# A nanobody against a thioesterase domain

The surface this nanobody covered on the thioesterase domain-containing protein from Halioxenophilus aromaticivorans took in an N-terminal helix, neighbouring β-strands, and the C-terminal helix and tail. All structures were generated by a model, and effects on binding were predicted from them, not measured.

Target: MVVGVVEDWFSEALNWSFQEMHLEHKLGVPTVSIECQFQSACRIGDTIDFSLTLAHLGNSSCTVHIVAQCQDRPVFDTKNILVLTELSAEALVSRPFPESYREKMKPYLEG

Starting nanobody: QVKLQESGGGLVQPGESLTLSCAVSVRIPGIVRRGWYRQAPGKQREMVASITGRDILEYLDSVKGRFTVSRDNTKNTVKLQMNSLKPEDTAIYYCNAGAMKLYGEEDYWGQGTQVTVSS

Modelled complex:
Amino acid sequence: MVVGVVEDWFSEALNWSFQEMHLEHKLGVPTVSIECQFQSACRIGDTIDFSLTLAHLGNSSCTVHIVAQCQDRPVFDTKNILVLTELSAEALVSRPFPESYREKMKPYLEG
Amino acid sequence: QVKLQESGGGLVQPGESLTLSCAVSVRIPGIVRRGWYRQAPGKQREMVASITGRDILEYLDSVKGRFTVSRDNTKNTVKLQMNSLKPEDTAIYYCNAGAMKLYGEEDYWGQGTQVTVSS
């Protein structure tokens, strides 16, 4: 699903797993907004092709644009806004993406 | 189905200009790079110009200052303005788009349009 695709992207493309982010850095990347268009269905066992790009990359936030297709037929199109935050029980406090991770994110900017 | 379609090629005299345009299908999700390649007879295909989602431009050294790549995402096009054309620019010009897939980058290619600069 879309959450799994985002998690895989952080882990594989950015080398920054959610476990490491949470436990070592005391940060999280909660989704604060979702836009999704479901366009058609795909059966279990069909090959689903995913693209993942960034529609926007801010200081502490990004918009992940995920498009799923089944044999060139559109299945869904989502835009998820994520904000890098300090893990706190009392308030959400945003943090800028560390520069090393930000540099790994930049090639995904769509256009 | 045709995913990229070039237009604007033709026969010109040295020193003249041409504008190549490429219609980019909305069916290609995840585009992070667009550009132009060319292939002259007996030669390997070479990158001529590219533009990324960060608006980073790259040009073949021999065309710098003469060629300009641009994109218009609202019209889903990429253009190549070719000024001061030389016989050495004679080639088939291909539109290219790079899309970011979950398992790696994928290139899409147009069919090509001939540009001939008479000698």
């Amino acid at each position: 699903m879309v959450v799994g695709v985002v998690e895989d992207w952080f882990s594989e493309a950015l080398n920054w797993s959610f476990q490491e982010m949470h436990l070592e850095h005391k940060l999280g990347v909660p989704t604060v907004s979702i836009e999704c268009q479901f366009q058609s269905a795909c059966r279990i066992g069909d090959t689903i092709d995913f693209s993942l790009t960034l529609a926007h990359l801010g200081n502490s936030s990004c918009t992940v644009h995920i498009v799923a297709q089944c044999q060139d037929r559109p299945v869904f199109d989502t835009k998820n806004i994520l904000v890098l935050t300090e893990l706190s029980a009392e308030a959400l406090v945003s943090r800028p993406f560390p520069e090393s991770y930000r540099e790994k994110m930049k090639p995904y900017l769509e256009g | 189905q045709v995913k990229l379609q070039e237009s604007g090629g033709g026969l010109v005299q040295p020193g003249e200009s041409l504008t190549l345009s490429c219609a980019v299908s909305v069916r290609i999700p995840g585009i992070v790079r667009r550009g132009w390649y060319r292939q002259a007879p007996g030669k390997q295909r070479e990158m001529v110009a590219s533009i990324t989602g960060r608006d980073i431009l790259e040009y073949l050294d021999s065309v710098k200052g003469r060629f300009t790549v641009s994109r218009d995402n609202t019209k889903n096009t990429v253009k190549l303005q070719m000024n001061s054309l030389k016989p050495e620019d004679t080639a088939i010009y291909y539109c290219n788009a790079g899309a970011m897939k979950l398992y790696g980058e994928e290139d899409y290619w147009g069919q090509g349009t001939q540009v001939t600069v008479s000698s």

Numbering is sequential along each chain, not by an antibody scheme. At the start, CDR3 paired its backbone with target F50 and L52, CDR1 lay against target V67, Q69 and Y108, and CDR2 reached toward the tail. Each mutant was built on, and compared with, the best design so far.

## CDR1 on the strands, CDR2 by the tail

G30E put glutamate in place of a CDR1 glycine that grazed target S51 and T53. By the model, the mutant was far less likely to bind, and it was dropped. No reliable pose emerged, so it is only a guess that the loop needed glycine's small size or flexibility.

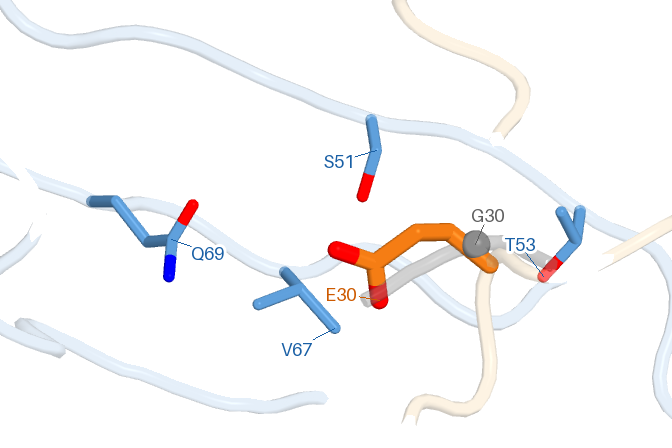
G30E near target S51, T53, V67 and Q69, with the old side chain gray, the new one orange and target residues blue. The close-ups each come from a single predicted structure, whose polar contacts are dashed; only those that persist from model to model count as bonds in the text.

P29A/G53D changed a CDR1 proline resting on target V67 and Q69, and a CDR2 glycine skimming target L109, E110 and G111. The pair was predicted to weaken binding severely and was not kept. The nanobody could not be placed with confidence, and neither mutation could be blamed alone.

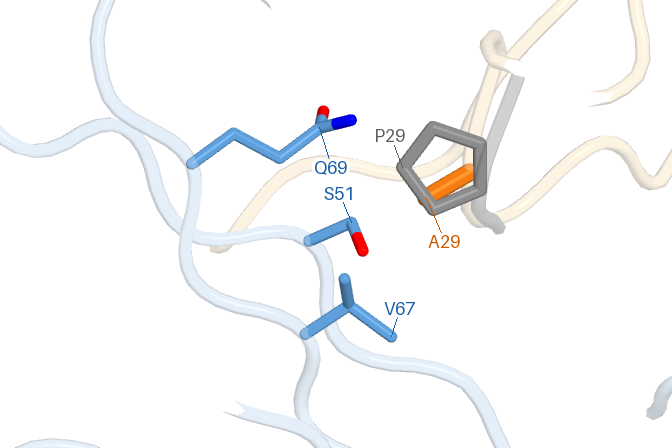
P29A with target S51, V67 and Q69.

G53K put lysine at that same glycine beside the target's tail. The modelled interface deteriorated badly, leaving the starting design in place. Without a dependable pose, there were no contacts to explain why.

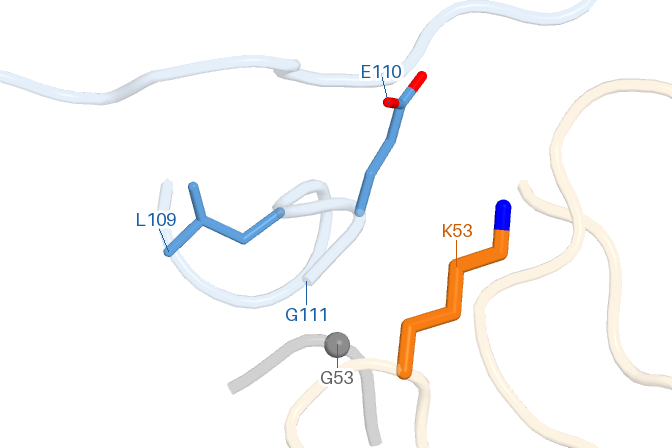
G53K with target L109, E110 and G111.

## CDR3 and the N-terminal helix

M100W/L102R altered two CDR3 residues. M100 had leaned on target Y108 and paired its backbone with L52, while L102 had packed against target V5 and F50 and paired with the F50 backbone. This mutant was predicted to strengthen binding and became the best design so far.

Both backbone hydrogen bonds survived. W100 spread across target V5, D8, W9, L52 and Y108, and R102 lay along target G4, V5 and F50 with a salt bridge to D8. The indole probably filled a largely hydrophobic space, while arginine combined a greasy stem with a complementary charge. The pose also shifted: binder I31 lost its hydrogen bond to target G111, but binder R54 left the like-charged target K106 and bonded to the E110 backbone.

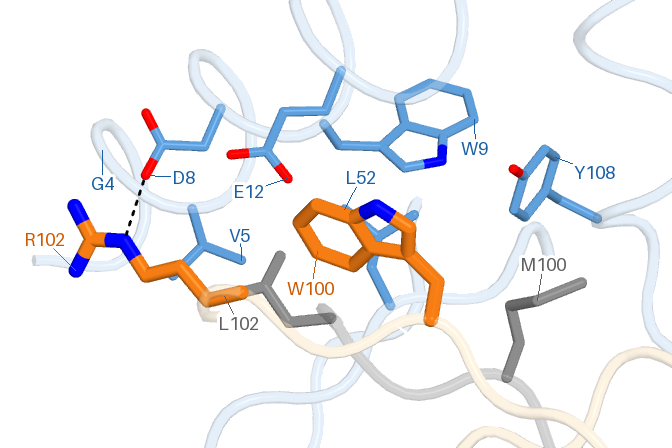
M100W/L102R with target G4, V5, D8, W9, L52 and Y108.

## CDR2 at the end of the target chain

G53D, now alone and in the shifted pose, replaced the glycine that still brushed target L109 to G111. Predicted binding was about the same, and the mutation was not kept. The aspartate touched target E110 and G111 and hydrogen-bonded to the G111 backbone, gains perhaps offset by bringing an acid near E110.

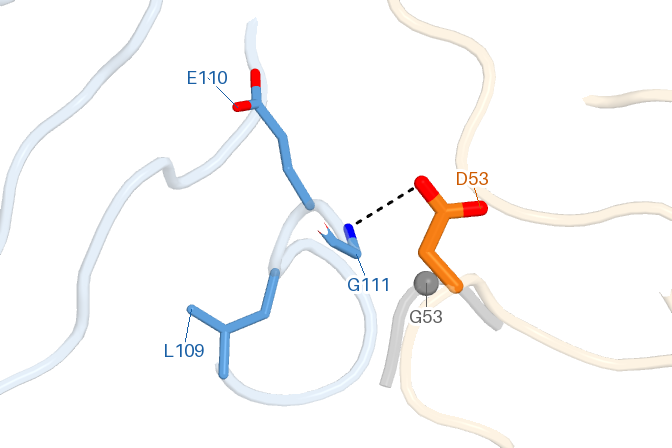
G53D with target L109, E110 and G111.

G53S gave the same lightly engaged position a small, neutral side chain. It was expected neither to help nor to hurt, so glycine stayed. Serine rested on target E110. In this pose there seemed to be room for a short side chain but little to gain from one.

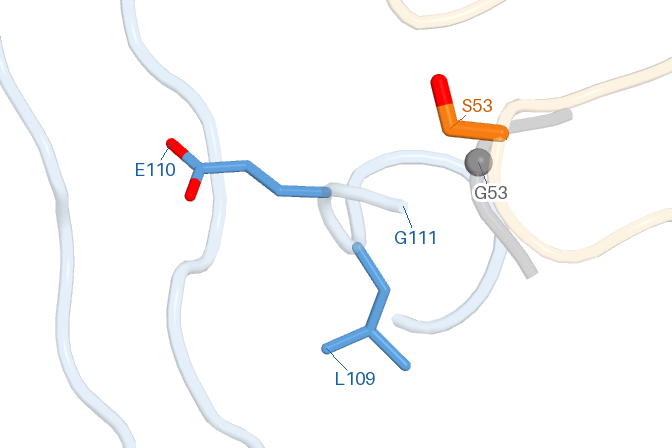
G53S with target L109, E110 and G111.

## The CDR3 side chains

W100M restored methionine where tryptophan spanned target V5, D8, W9, L52 and Y108. The reversion was predicted to weaken binding, and W100 was retained. Methionine held only target Y108, the backbone bond to L52 was gone, and the pose shifted, recovering some starting contacts at the tail. Because binder R102 was unchanged, this isolated a contribution from tryptophan, plausibly its ability to bridge helices and strand.

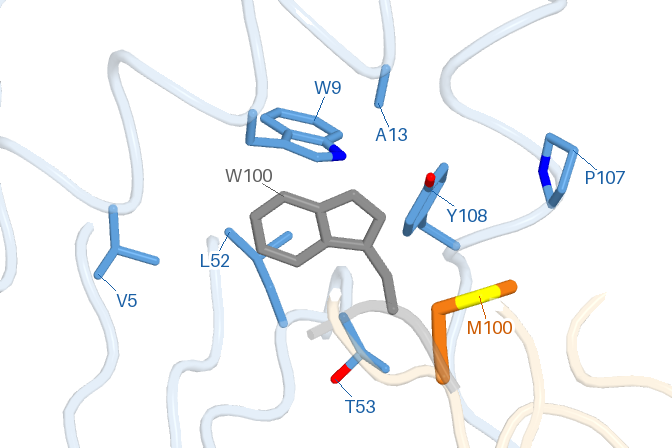
W100M with target V5, W9, L52 and Y108.

R102G removed the side chain that ran along target G4, V5 and F50 and paired with D8. The model made this mutant much less likely to bind, so arginine stayed. Glycine kept only the backbone bond to target F50, and binder W100 slid from target V5 and D8 toward E12 and A13. Backbone pairing was apparently insufficient, although packing and charge were removed together and could not be separated.

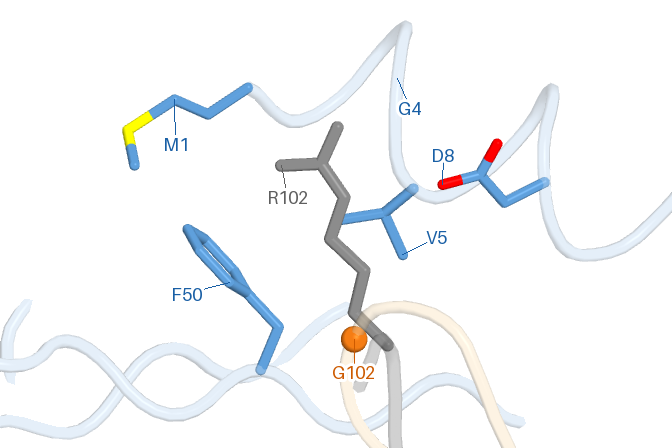
R102G with target G4, V5, D8 and F50.

## Along the target's strands

P29Y put an aromatic ring in place of the CDR1 proline on target V67 and Q69. The modelled interface improved, and the mutation joined W100 and R102 in the best design so far. Tyrosine kept both contacts and extended to target P74, probably covering more nonpolar surface. Elsewhere, target D49 traded its salt bridge with binder K101 for a hydrogen bond to the backbone of binder Y103.

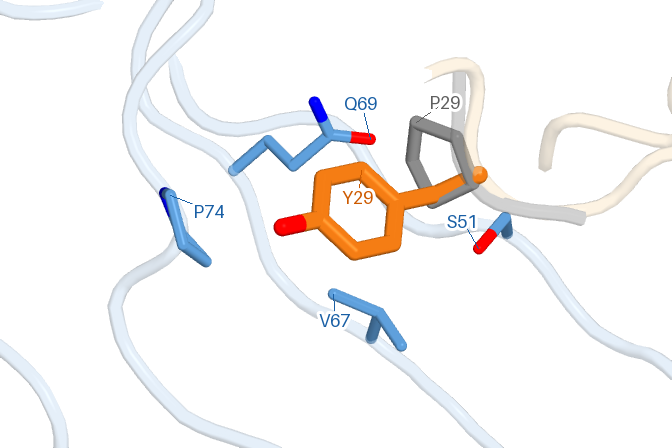
P29Y with target S51, V67, Q69 and P74.

I31V shortened a CDR1 residue that only just reached target T53. Predicted binding hardly moved, and isoleucine stayed. Valine made the same glancing contact, suggesting that the extra carbon had done little.

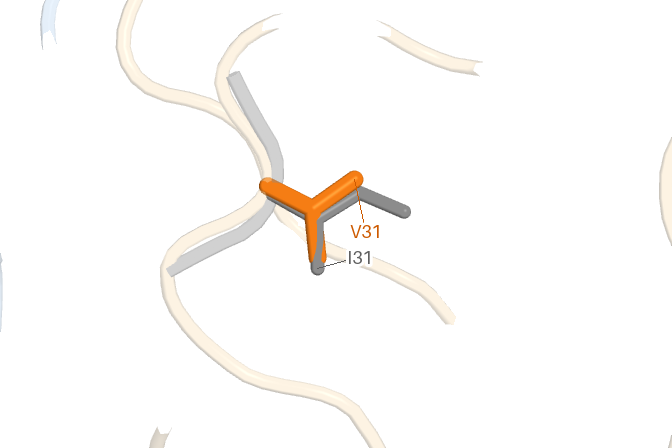
I31V, with no target residue close enough to be drawn.

I31E placed a charge at that same spot near target T53. Again the model saw no real difference, and the mutation was left behind. Glutamate remained on the fringe, which probably explained the tolerance. The salt bridge from binder K101 to target D49 returned, while that from binder K3 to target D72 disappeared.

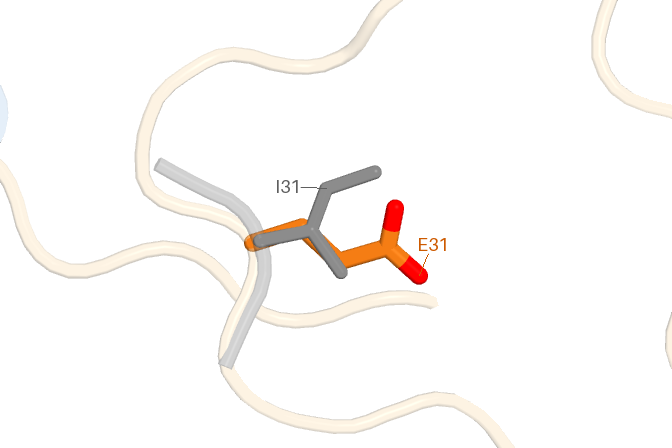
I31E, with no target residue near enough to appear.

Y103F removed the hydroxyl from a CDR3 tyrosine that packed against target D49 and bonded to it through the main chain. The modelled interface was essentially unchanged, and tyrosine was retained. Phenylalanine preserved both interactions, so the hydroxyl appeared dispensable.

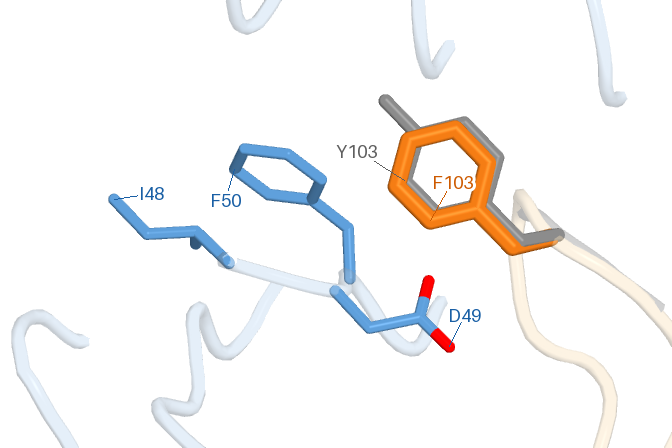
Y103F with target I48, D49 and F50.

## Around target P107 and Y108

W100R exchanged the indole lying among target V5, D8, W9, L52 and Y108 for a long cation. This was expected to hurt binding greatly and was discarded. Arginine touched only target Y108, formed no salt bridge with D8 and lost the backbone bond to L52. Together with the methionine result, this suggested that the site favored a broad aromatic ring over a flexible chain.

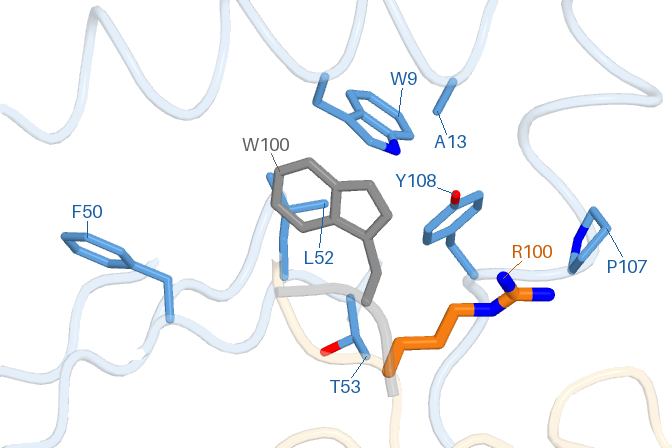
W100R with target W9, F50, L52 and Y108.

V32A/R54L trimmed a CDR1 valine on target Y108 and replaced the CDR2 arginine that touched target L109 and bonded to the E110 backbone. The mutant was about as likely to bind, by the model, and was not carried forward. A32 still reached target Y108, L54 met target L109 and G111, and binder G53 gained a backbone bond to target P107. Gains and losses may have cancelled.

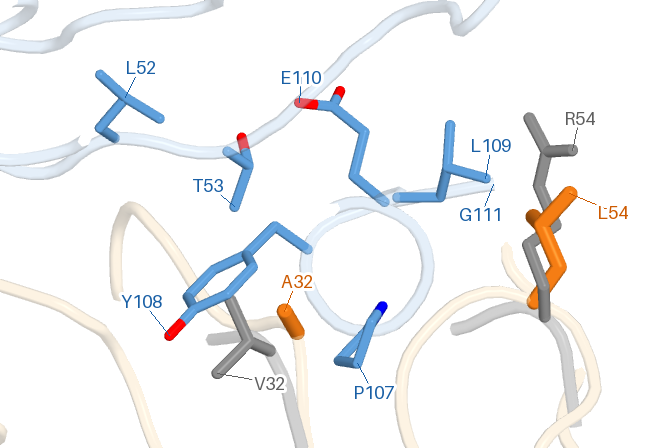
V32A/R54L with target P107, Y108, L109, E110 and G111.

E105Y replaced a CDR3 glutamate at the edge of target Y108. Binding was predicted to weaken, so glutamate remained. The tyrosine found no stable partner, and binder W100 moved off target V5 and D8 toward E12 and A13. The ring may have disturbed the seating of CDR3 while adding nothing itself.

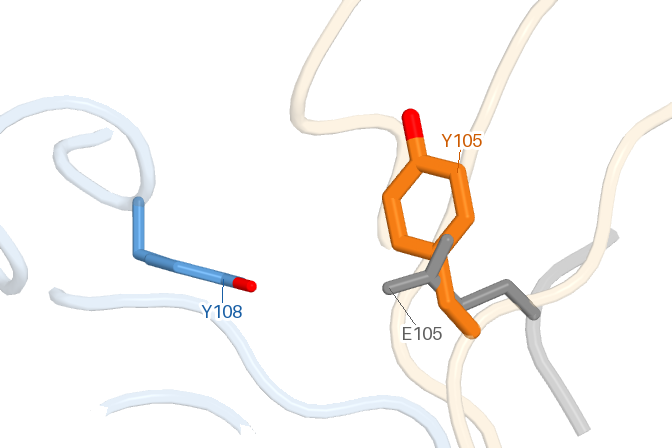
E105Y with target Y108.

T52I swapped a CDR2 threonine resting on target P107 for another β-branched residue. It was expected to help binding, and this mutant became the best design so far. Isoleucine stayed on P107, but its neighbours gained backbone hydrogen bonds, binder G53 to target P107 and binder R54 to target L109. A more hydrophobic fit against the proline probably settled the loop along the tail, outweighing the lost contacts of binder Y29 with target Q69 and binder W100 with target D8.

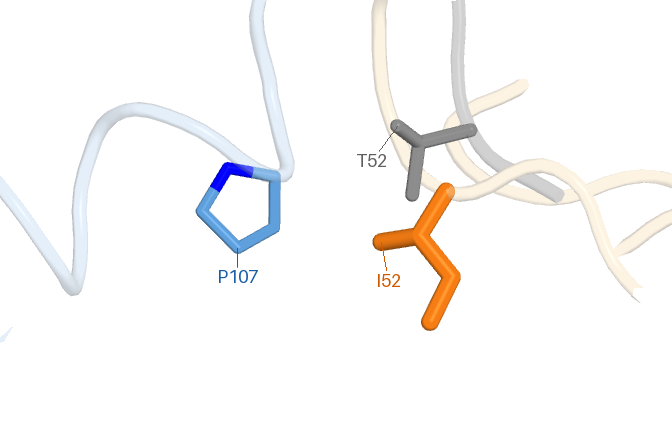
T52I with target P107.

## The glycines of CDR1 and CDR2

G30Y introduced a ring at the glycine hovering over target S51 and T53. The modelled interface deteriorated, and the mutation was dropped. Y30 did pack against target S51, but binder Y29 moved from target P74 to H65, and binder K3 lost its salt bridge to target D72. As with glutamate here, a sizeable side chain may have been incompatible with the loop's preferred shape.

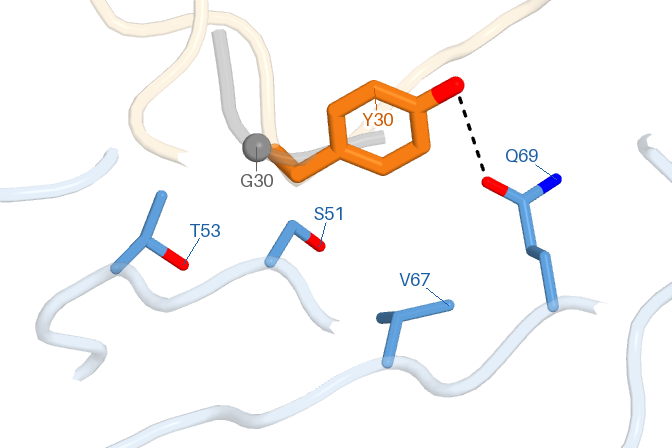
G30Y with target S51, T53, V67 and Q69.

G53Y replaced the CDR2 glycine whose backbone now bonded to target P107. A large loss of binding was predicted, and glycine was kept. Tyrosine lay on target L109, but the P107 bond vanished and binder R54 lost its hold on L109. Short side chains had been tolerated before this backbone pairing formed; a bulky one seemed to pry the paired loop away.

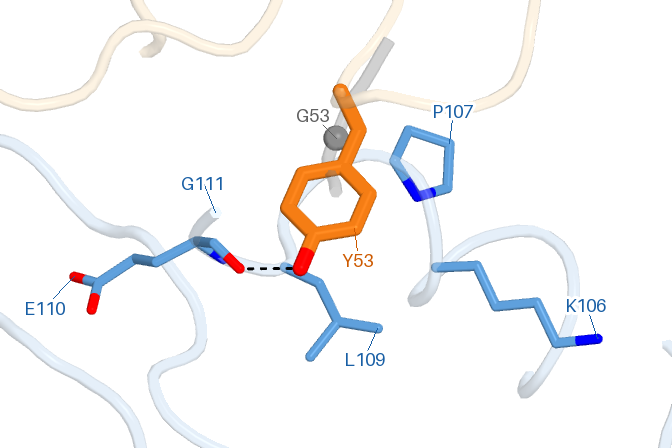
G53Y with target K106, P107, L109, E110 and G111.

G53N/R54Y changed both the glycine bonded to target P107 and the arginine engaging target L109, E110 and G111. By the model this mutant was far less likely to bind, and it was set aside. N53 only skimmed the target, Y54 made no lasting contact, and binder I56 came off target K106 and P107. CDR2 appeared to have largely let go, though either mutation could have been responsible.

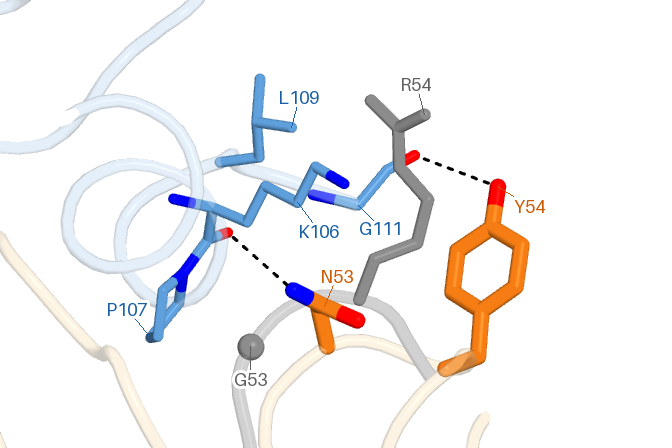
G53N/R54Y, with the old binder laid onto the new pose, near target K106, P107, L109 and G111.

## The whole interface

The best design overall carried P29Y/T52I/M100W/L102R. It was predicted to be far more likely to bind than the start, and its interface was modelled with confidence.

Final nanobody: QVKLQESGGGLVQPGESLTLSCAVSVRIYGIVRRGWYRQAPGKQREMVASIIGRDILEYLDSVKGRFTVSRDNTKNTVKLQMNSLKPEDTAIYYCNAGAWKRYGEEDYWGQGTQVTVSS

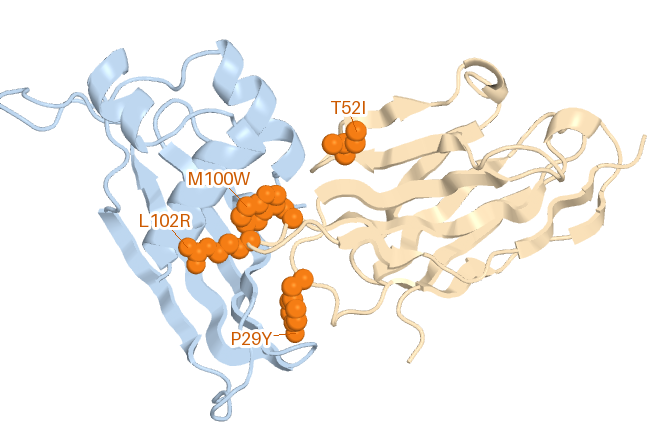
The final complex, with the target pale blue, the binder pale orange and side chains that differ from the start as orange spheres.

The predictions favored a CDR3 paired with the target backbone at F50 and anchored by large side chains: a broad aromatic at binder position 100, against target V5, W9, L52 and Y108, and an arginine at 102 to line the helix and meet target D8. In CDR1 they favored an aromatic at 29 that reached target V67 and P74. In CDR2 they favored a hydrophobic residue at 52 on target P107, with G53 and R54 laying their backbones along the tail.

Binder positions 31 and 103 tolerated the substitutions tried, as did 32 and 54 when changed together to alanine and leucine, without predicted gain. The model argued against flexible chains at binder position 100, removing the side chain at 102, tyrosine at 105, and large residues in place of the glycines at 30 and 53.